# Editing an antibody Fv against flagellar protein FliT

The target is flagellar protein FliT from Burkholderiaceae: MSHESLSRAYELTQAMNAAATEGDWLYAAELADKRSPLLMSLTADQTPDALATIRAILDIDAEIERIAQRGRDALMSDMHASMRRVEAVSFYQATGQL

The starting Fv, with heavy (HC) and light (LC) chains each numbered sequentially, is: VH: QVQLQESGPGLVKPSETLSLTCTVSGFSVSNNYLHWVRQAPGKGLEWLGVIMTDGSTTYNTPFTSRLTISVDTSKNQFSLKLSSVTAADTAVYYCARLKSSEPDHWGQGTLVTVSS VL: EIVLTQSPDFQSVTPKEKVTITCRASQSVVPLLHWYQQKPDQSPKLLIKHTSELESGIPSRFSGSGSGTDFTLTINSLEAEDAATYYCQQRLSFPYTFGQGTKLEIK

Predicted starting complex, target first:
């Protein structure tokens, strides 16, 4: 369970980075929502391999934050997507400042 | 309504530069990632590159020395230049906006023939 | 770069049969594997995105699935209008890549 959950969280993290590189912040936010319960299911007791995977996830999240900072000024919210975009940007700003 | 339309010469001589323009309506070229894809006759699809909202570009490896993608925001257009063409560059060229949260938008494609 | 290998290259099929096309990636691209349909002299048409999400306006006889590096496009009951070439595409990383294509013809 936790190994499979972490492996899927890693795959979703790679997809989040691809969405961010594509400038698709709504899809990136959707992927983050799918990833969240998988990360929340992890226990404190992790193997060395799991810790390496967690570190890789954090490194990718930091890269996503760099991309978000560059793209923040280029996008104006439209009325239909503004709440999801605000949530996605706020999520990545918060994680990048931890 | 979103539309993309390729335009440019249909015939280019070997060693010269292939130059195409994609005219866009329904969205701004300055706020979207913009792609070029080509298809040689009877062959598969080949991704050429993208121009991003900050003006940076990424090109497929075989084209890094010959390909230039650029944008003209005043005309809402983006363009492709491929230098030193050979017969192998004969293809239908498509411009596209590829964004996972939205439907794909492709131009109709334009055939460019490289021939002496 | 991520290589996508489709199978088969060509298939001649009878209407109403189930058709399966596979795409194998050189590394995991889950869920960022997409399927296109292309008819002669037309632009590619997106059928399925993100492995299994059917695009708006695409008939429900089309479905997609995938696990690890192996992905499948299924046409559950083939219709004559489905005669086309089908491509898989990954969007995990640049350069974006396509499979070599699978041509379906009607018997």
């Amino acid at each position: 369970m936790s190994h499979e959950s972490l492996s899927r969280a890693y795959e979703l993290t790679q997809a989040m980075n691809a969405a961010a590189t594509e400038g698709d912040w709504l899809y990136a936010a959707e992927l983050a929502d799918k990833r969240s319960p998988l990360l929340m299911s992890l226990t404190a007791d992790q193997t060395p391999d799991a810790l390496a995977t967690i570190r890789a996830i954090l490194d990718i999240d930091a890269e996503i934050e760099r991309i978000a900072q560059r793209g923040r000024d280029a996008l104006m919210s439209d009325m239909h997507a503004s709440m999801r975009r605000v949530e996605a940007v706020s999520f990545y700003q918060a994680t990048g400042q931890l | 309504q979103v539309q993309l339309q390729e335009s440019g010469p249909g015939l280019v001589k070997p060693s010269e530069t292939l130059s195409l323009t994609c005219t866009v309506s329904g969205f701004s070229v300055s706020n979207n990632y913009l792609h070029w894809v080509r298809q040689a006759p009877g062959k598969g699809l080949e991704w050429l590159g993208v121009i991003m909202t900050d003006g940076s570009t990424t090109y497929n490896t075989p084209f890094t020395s010959r390909l230039t993608i650029s944008v003209d925001t005043s005309k809402n257009q983006f363009s492709l230049k491929l230098s030193s063409v050979t017969a192998a560059d004969t293809a239908v060229y498509y411009c596209a906006r590829l964004k996972s949260s939205e439907p794909d938008h492709w131009g109709q494609g334009t055939l460019v023939t490289v021939s002496s | 770069e991520i290589v996508l290998t489709q199978s088969p290259d060509f298939q001649s099929v009878t209407p109403k049969e189930k058709v399966t096309i596979t795409c194998r990636a050189s590394q995991s691209v889950v869920p960022l594997l997409h399927w296109y349909q292309q008819k002669p002299d037309q632009s590619p048409k997106l059928l399925i995105k993100h492995t299994s999400e059917l695009e708006s306006g695409i008939p429900s006889r089309f479905s997609g699935s995938g696990s690890g590096t192996d992905f499948t496009l299924t046409i559950n009951s083939l219709e004559a209008e489905d005669a086309a070439t089908y491509y898989c595409q990954q969007r995990l990383s640049f350069p974006y890549t396509f499979g070599q294509g699978t041509k379906l013809e009607i018997k």

All structures and effects on binding here are computed, and none has been tested experimentally.

## The loops facing target E22, D24 and Y27

The first mutant, S to R at HC position 101, is predicted to underperform the starting design, our initial baseline. The serine hydrogen-bonds to target D24 through both backbone and side chain. Arginine might seem a natural partner for aspartate, but the complex can no longer be placed reliably, suggesting that a short donor fits better.

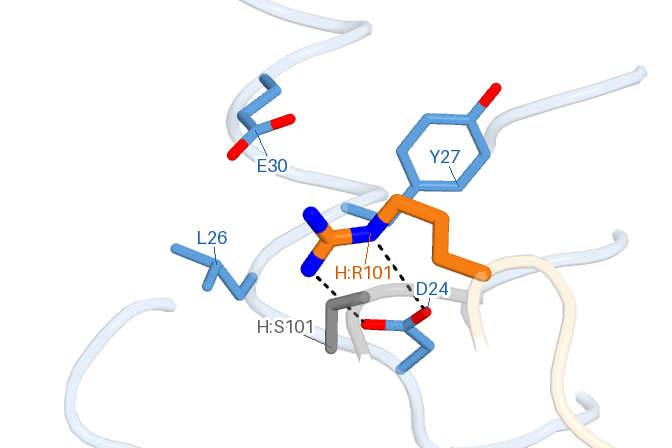
S to R at HC position 101 near target D24 and Y27, with the old side chain gray, the new one orange and target residues blue. The close-ups each come from a single predicted structure, whose polar contacts are dashed; a bond that most other predictions lack is treated as absent in the text.

In terms of predicted binding, R to L at LC position 91 is neither a gain nor a loss, so arginine stays. Either side chain only grazes target A18 and E22, which may leave little at stake in this pose.

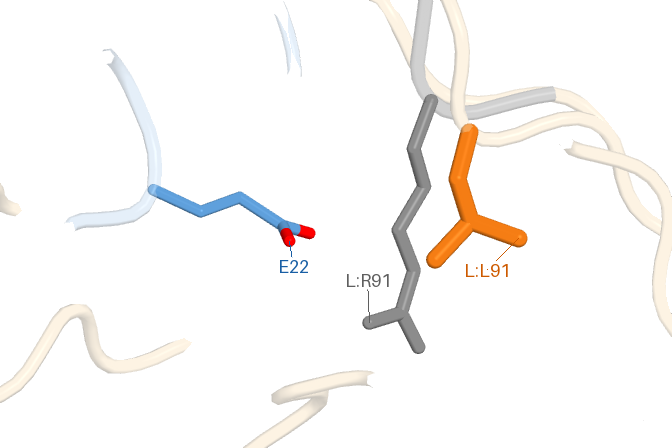
R to L at LC position 91, beside target E22.

The binder is altered by H to Y at LC position 50, and its modelled grip loosens sharply. The histidine both hydrogen-bonds to target Y27 and rests against it. With tyrosine no convincing pose emerges, perhaps because the longer side chain cannot reproduce that geometry.

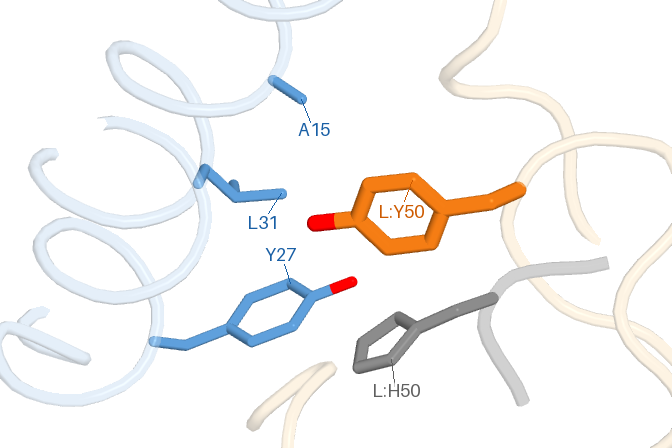
H to Y at LC position 50, with target A15, Y27 and L31.

## Along the target helix, from T21 to A15

Y to H at HC position 33 is predicted to enhance affinity, and this mutant becomes the baseline. The tyrosine hydrogen-bonds to the backbone of target T21 and lies against target T21, E22 and G23. Histidine keeps all but the packing on T21. The smaller ring may suit the helix end better, though no new contact explains the gain.

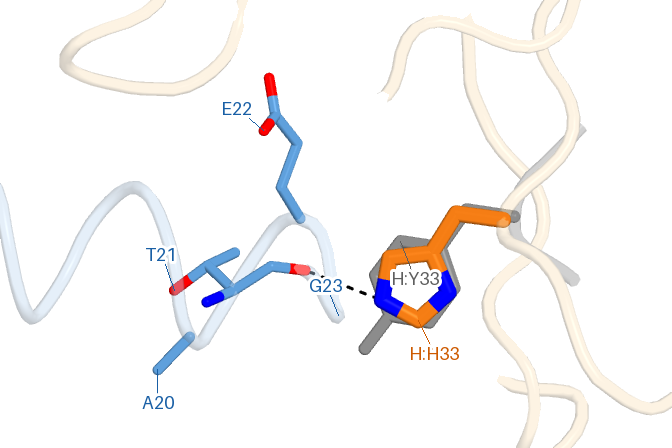
Y to H at HC position 33, with target T21, E22 and G23.

Set against that baseline, P to F at LC position 31 is predicted to outperform it and is carried forward too. Both residues sit on target A15. Nearby, LC V30 gains contact with target Q14, while LC L32 leaves target Y27. Alanine's small side chain plausibly leaves room for a broad ring, and removing proline may also let the loop resettle.

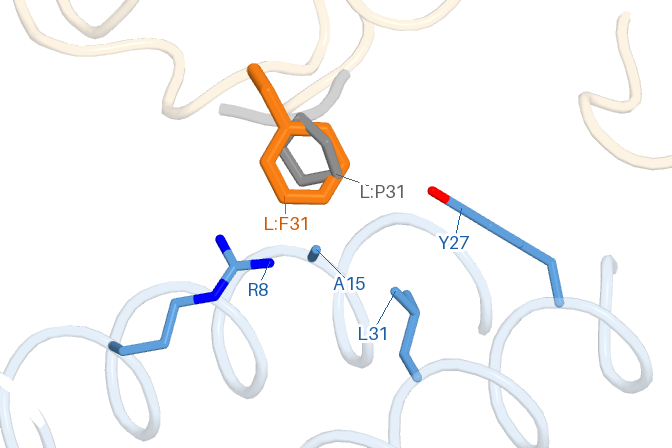
P to F at LC position 31, with target R8, A15, Y27 and L31.

## The acidic turn and its flanks

For predicted binding, K to S at HC position 99 with S to Y at HC position 100 is a large step backward. HC position 99 largely loses its contact with target D24. The tyrosine spreads over target A18, A19, E22, D24 and Y27, but gives up the serine's hydrogen bonds to E22. A salt bridge that LC R91 makes to target E22 in this baseline also goes. Extra contacts apparently do not compensate, though the two edits cannot be separated.

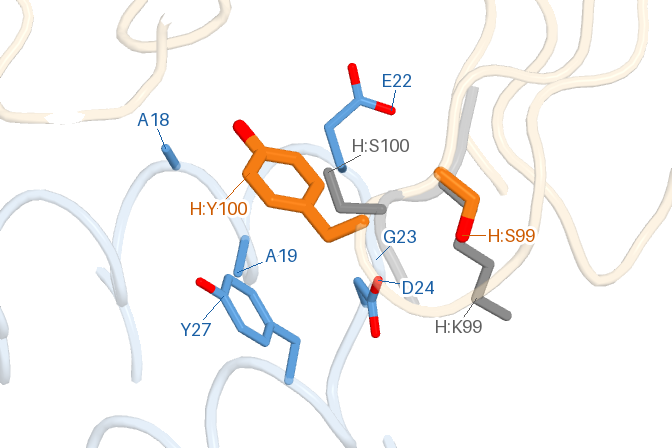
K to S at HC position 99 and S to Y at HC position 100, with target A18, E22, D24 and Y27.

Pairing K to S at HC position 99 with F to N at LC position 31 greatly loosens the computed grip. The residues replaced lie against target D24 and A15, respectively, and the mutant has no dependable pose. Both edits remove nonpolar surface, so either could be responsible.

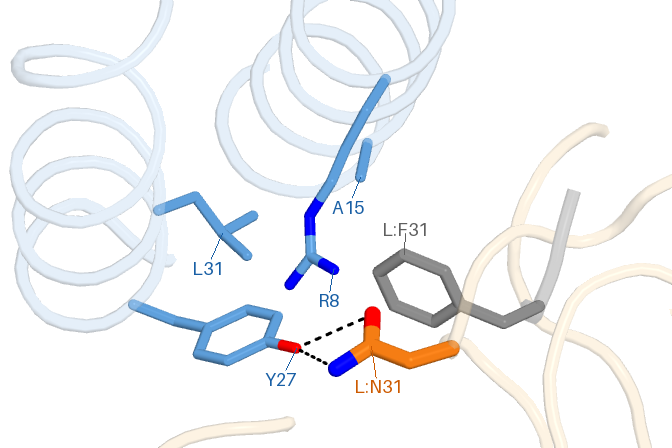
F to N at LC position 31, with target A15, Y27 and L31.

D to S at HC position 54 is expected to be affinity-neutral, and the baseline stands. The aspartate forms a salt bridge with target R70, whereas serine makes no lasting contact. That ion pair seems to contribute little, as is common when charges remain exposed to water.

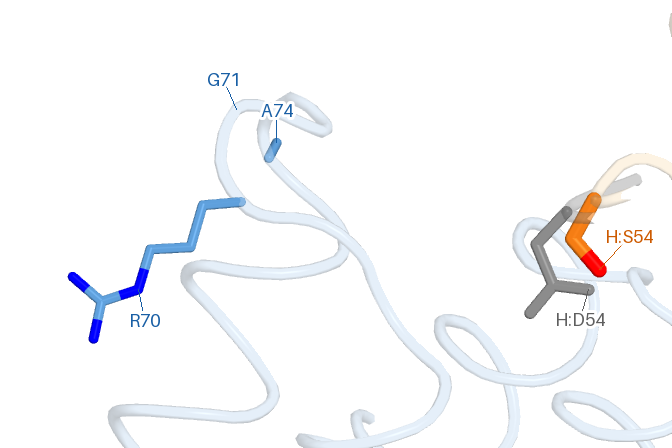
D to S at HC position 54, with target R70, G71 and A74.

The mutant combining V to R at LC position 30 and R to M at LC position 91 is predicted to underperform the baseline badly. The valine lies against target E11 and Q14, and the original arginine pairs with target E22. Disrupting either could matter, but the new pose is too uncertain to say.

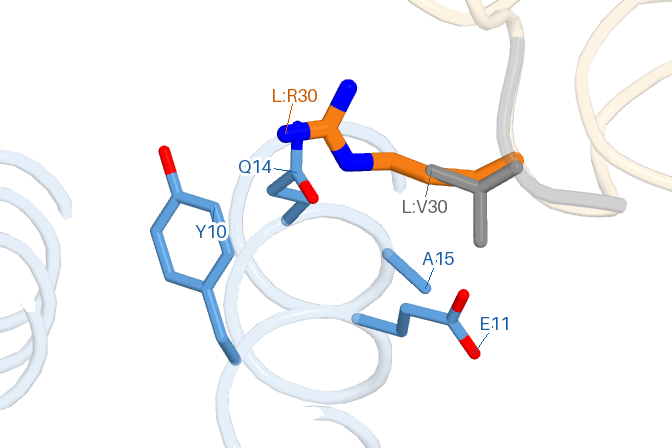
V to R at LC position 30, laid onto the baseline pose near target E11 and Q14.

In modelled binding, L to S at HC position 98 is a step backward. Leucine only brushes target E22, yet with serine, which makes no steady contact, the pose shifts. HC H33 loses target T21, E22 and G23, while LC R91 picks up target D24 and Y27. The leucine probably supports the shape of the binding site.

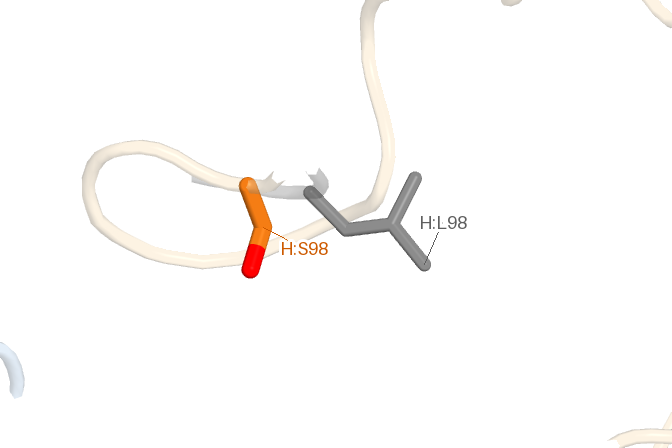
L to S at HC position 98, with the old binder laid onto the new pose and no target residue close enough to draw.

Altering the binder by S to D at HC position 100 loosens its predicted hold. Aspartate keeps the backbone hydrogen bond to target D24 and touches target Y27, but loses the serine's bonds to target E22. That glutamate also trades its LC R91 salt bridge for hydrogen bonds from HC H35 and LC Y96. A carboxylate is likely unwelcome between two acidic residues.

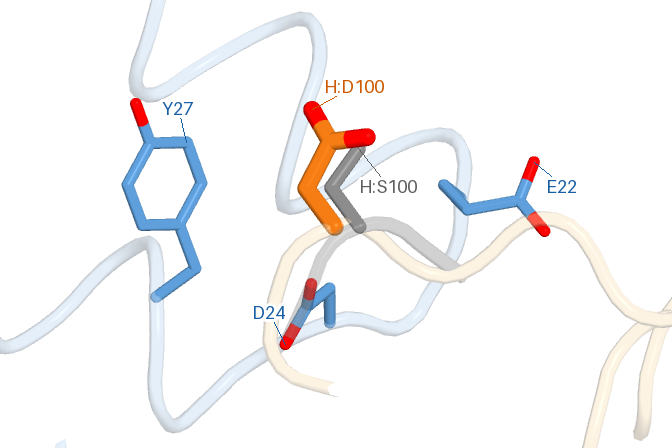
S to D at HC position 100, with target E22, D24 and Y27.

F to L at LC position 31 is computed to reduce affinity greatly. Leucine loses the packing on target A15 and merely skims target Y27, although LC L32 regains its contact there. Hydrophobicity alone seems insufficient, and the ring's reach or flat face may be what counts.

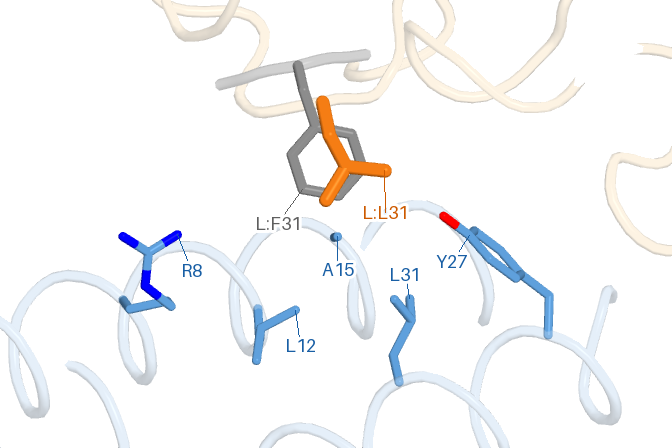
F to L at LC position 31, with target L12, A15 and Y27.

Against the baseline, K to E at HC position 99 with S to W at HC position 101 is predicted to fall far short. Both original residues contact target D24, and the mutant finds no reliable placement. Charge repulsion from glutamate and crowding by tryptophan are both plausible causes.

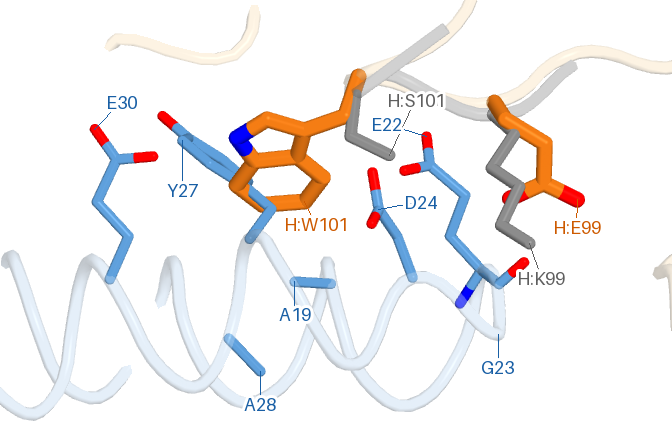
K to E at HC position 99 and S to W at HC position 101, laid onto the baseline pose near target E22, D24 and Y27.

For computed binding, L to T at HC position 98 with S to Y at HC position 100 is a large setback. Threonine, like leucine, hardly reaches target E22. Tyrosine keeps the backbone bond to target D24 and leans on target Y27, but E22 again loses its bonds to HC S100 and LC R91. Both tyrosine mutants fare poorly, although neither isolates that edit.

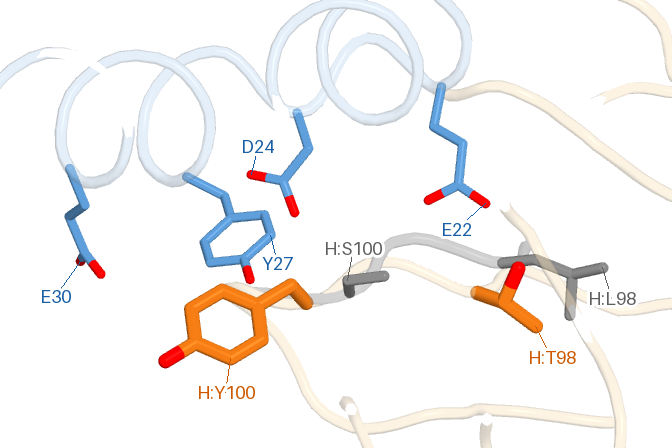
L to T at HC position 98 and S to Y at HC position 100, with target E22, D24 and Y27.

## Around target T21 and Q14

The binder is altered by N to S at HC position 31 and F to R at LC position 94. Its predicted grip tightens, and both edits enter the baseline. Neither residue at HC position 31 makes steady target contact. At LC position 94, arginine keeps phenylalanine's packing on target T21 and adds a hydrogen bond to its backbone and a salt bridge to target E22. That glutamate also gains LC Y96 as a partner while releasing HC S100 and LC R91. The contacts point toward the arginine, but it is never tried alone.

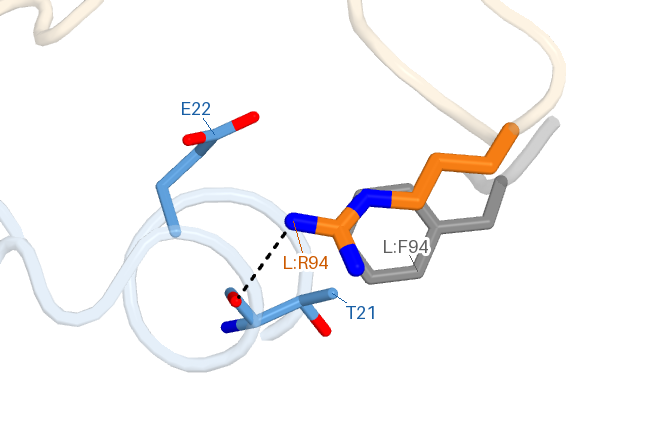
F to R at LC position 94, with target T21 and E22.

L to I at HC position 98 with R to K at LC position 94 is predicted to reduce affinity. Isoleucine loses leucine's faint contact with target E22. Lysine still bonds to the backbone of target T21, but lacks arginine's packing and salt bridge. Positive charge may need the longer reach of guanidinium here, though the HC edit could contribute.

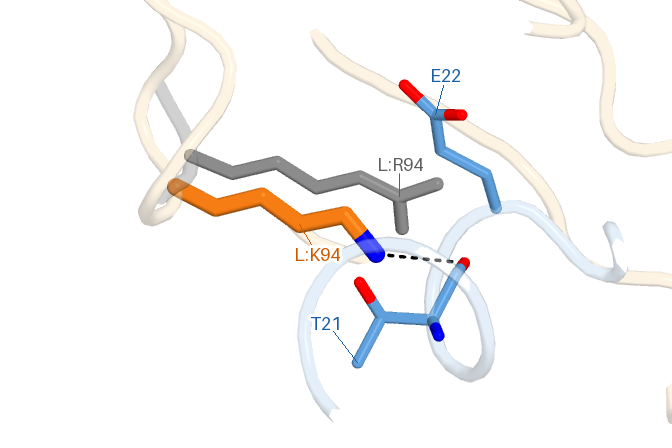
R to K at LC position 94, with target T21 and E22.

Compared with the baseline, V to L at LC position 30 is predicted to underperform by a wide margin. Valine touches target E11 and Q14, whereas leucine keeps only Q14. LC F31 also loses target L12, and LC L92 loses target Q14, suggesting that the longer side chain displaces its neighbours.

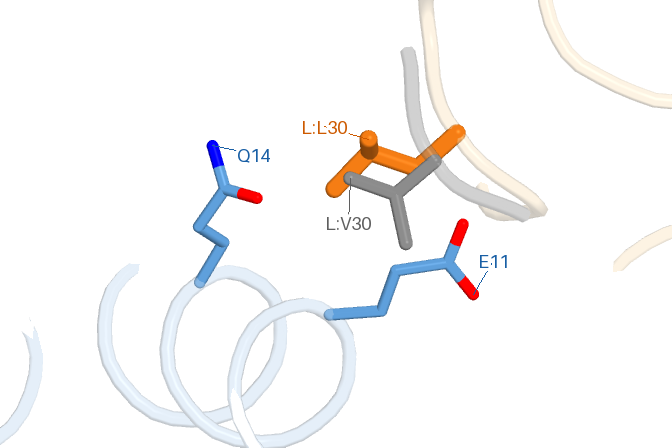
V to L at LC position 30, with target E11 and Q14.

## The whole interface

The best design carries Y to H at HC position 33, N to S at HC position 31, P to F at LC position 31 and F to R at LC position 94. It is predicted to bind far better than the start, with a confidently modelled interface.

Its sequence is: VH: QVQLQESGPGLVKPSETLSLTCTVSGFSVSSNHLHWVRQAPGKGLEWLGVIMTDGSTTYNTPFTSRLTISVDTSKNQFSLKLSSVTAADTAVYYCARLKSSEPDHWGQGTLVTVSS VL: EIVLTQSPDFQSVTPKEKVTITCRASQSVVFLLHWYQQKPDQSPKLLIKHTSELESGIPSRFSGSGSGTDFTLTINSLEAEDAATYYCQQRLSRPYTFGQGTKLEIK

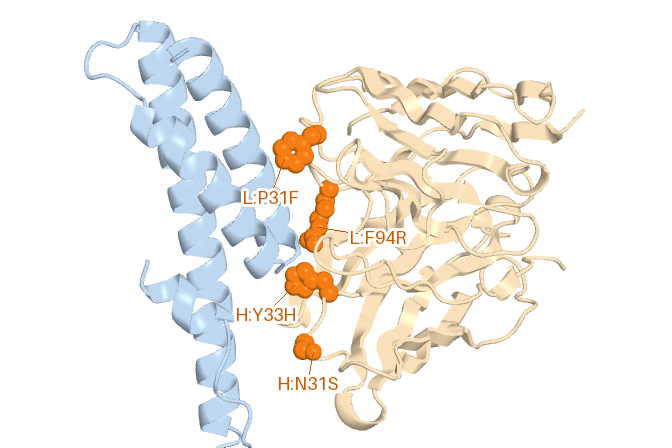
The final complex, with the target pale blue, the binder pale orange and side chains that differ from the start as orange spheres.

The predictions favor a binder that offers polar partners to target T21 through D24 and closely fitted nonpolar side chains to the preceding helix. Target T21 and E22 are best met by histidine at HC position 33, arginine at LC position 94 and the hydroxyl of LC Y96. Target D24 suits HC K99 and small serines at HC positions 100 and 101, probably supported by HC L98. Along target E11 to A15, the preference is for compact valine at LC position 30 and an aromatic ring at LC position 31, alongside LC L32 and L92. Target Y27 pairs with histidine at LC position 50.

The same predictions argue against acidic or bulky replacements at HC positions 99 to 101, and against tyrosine at LC position 50. Even an apparently mild edit to leucine at LC position 30 or 31 is expected to be costly.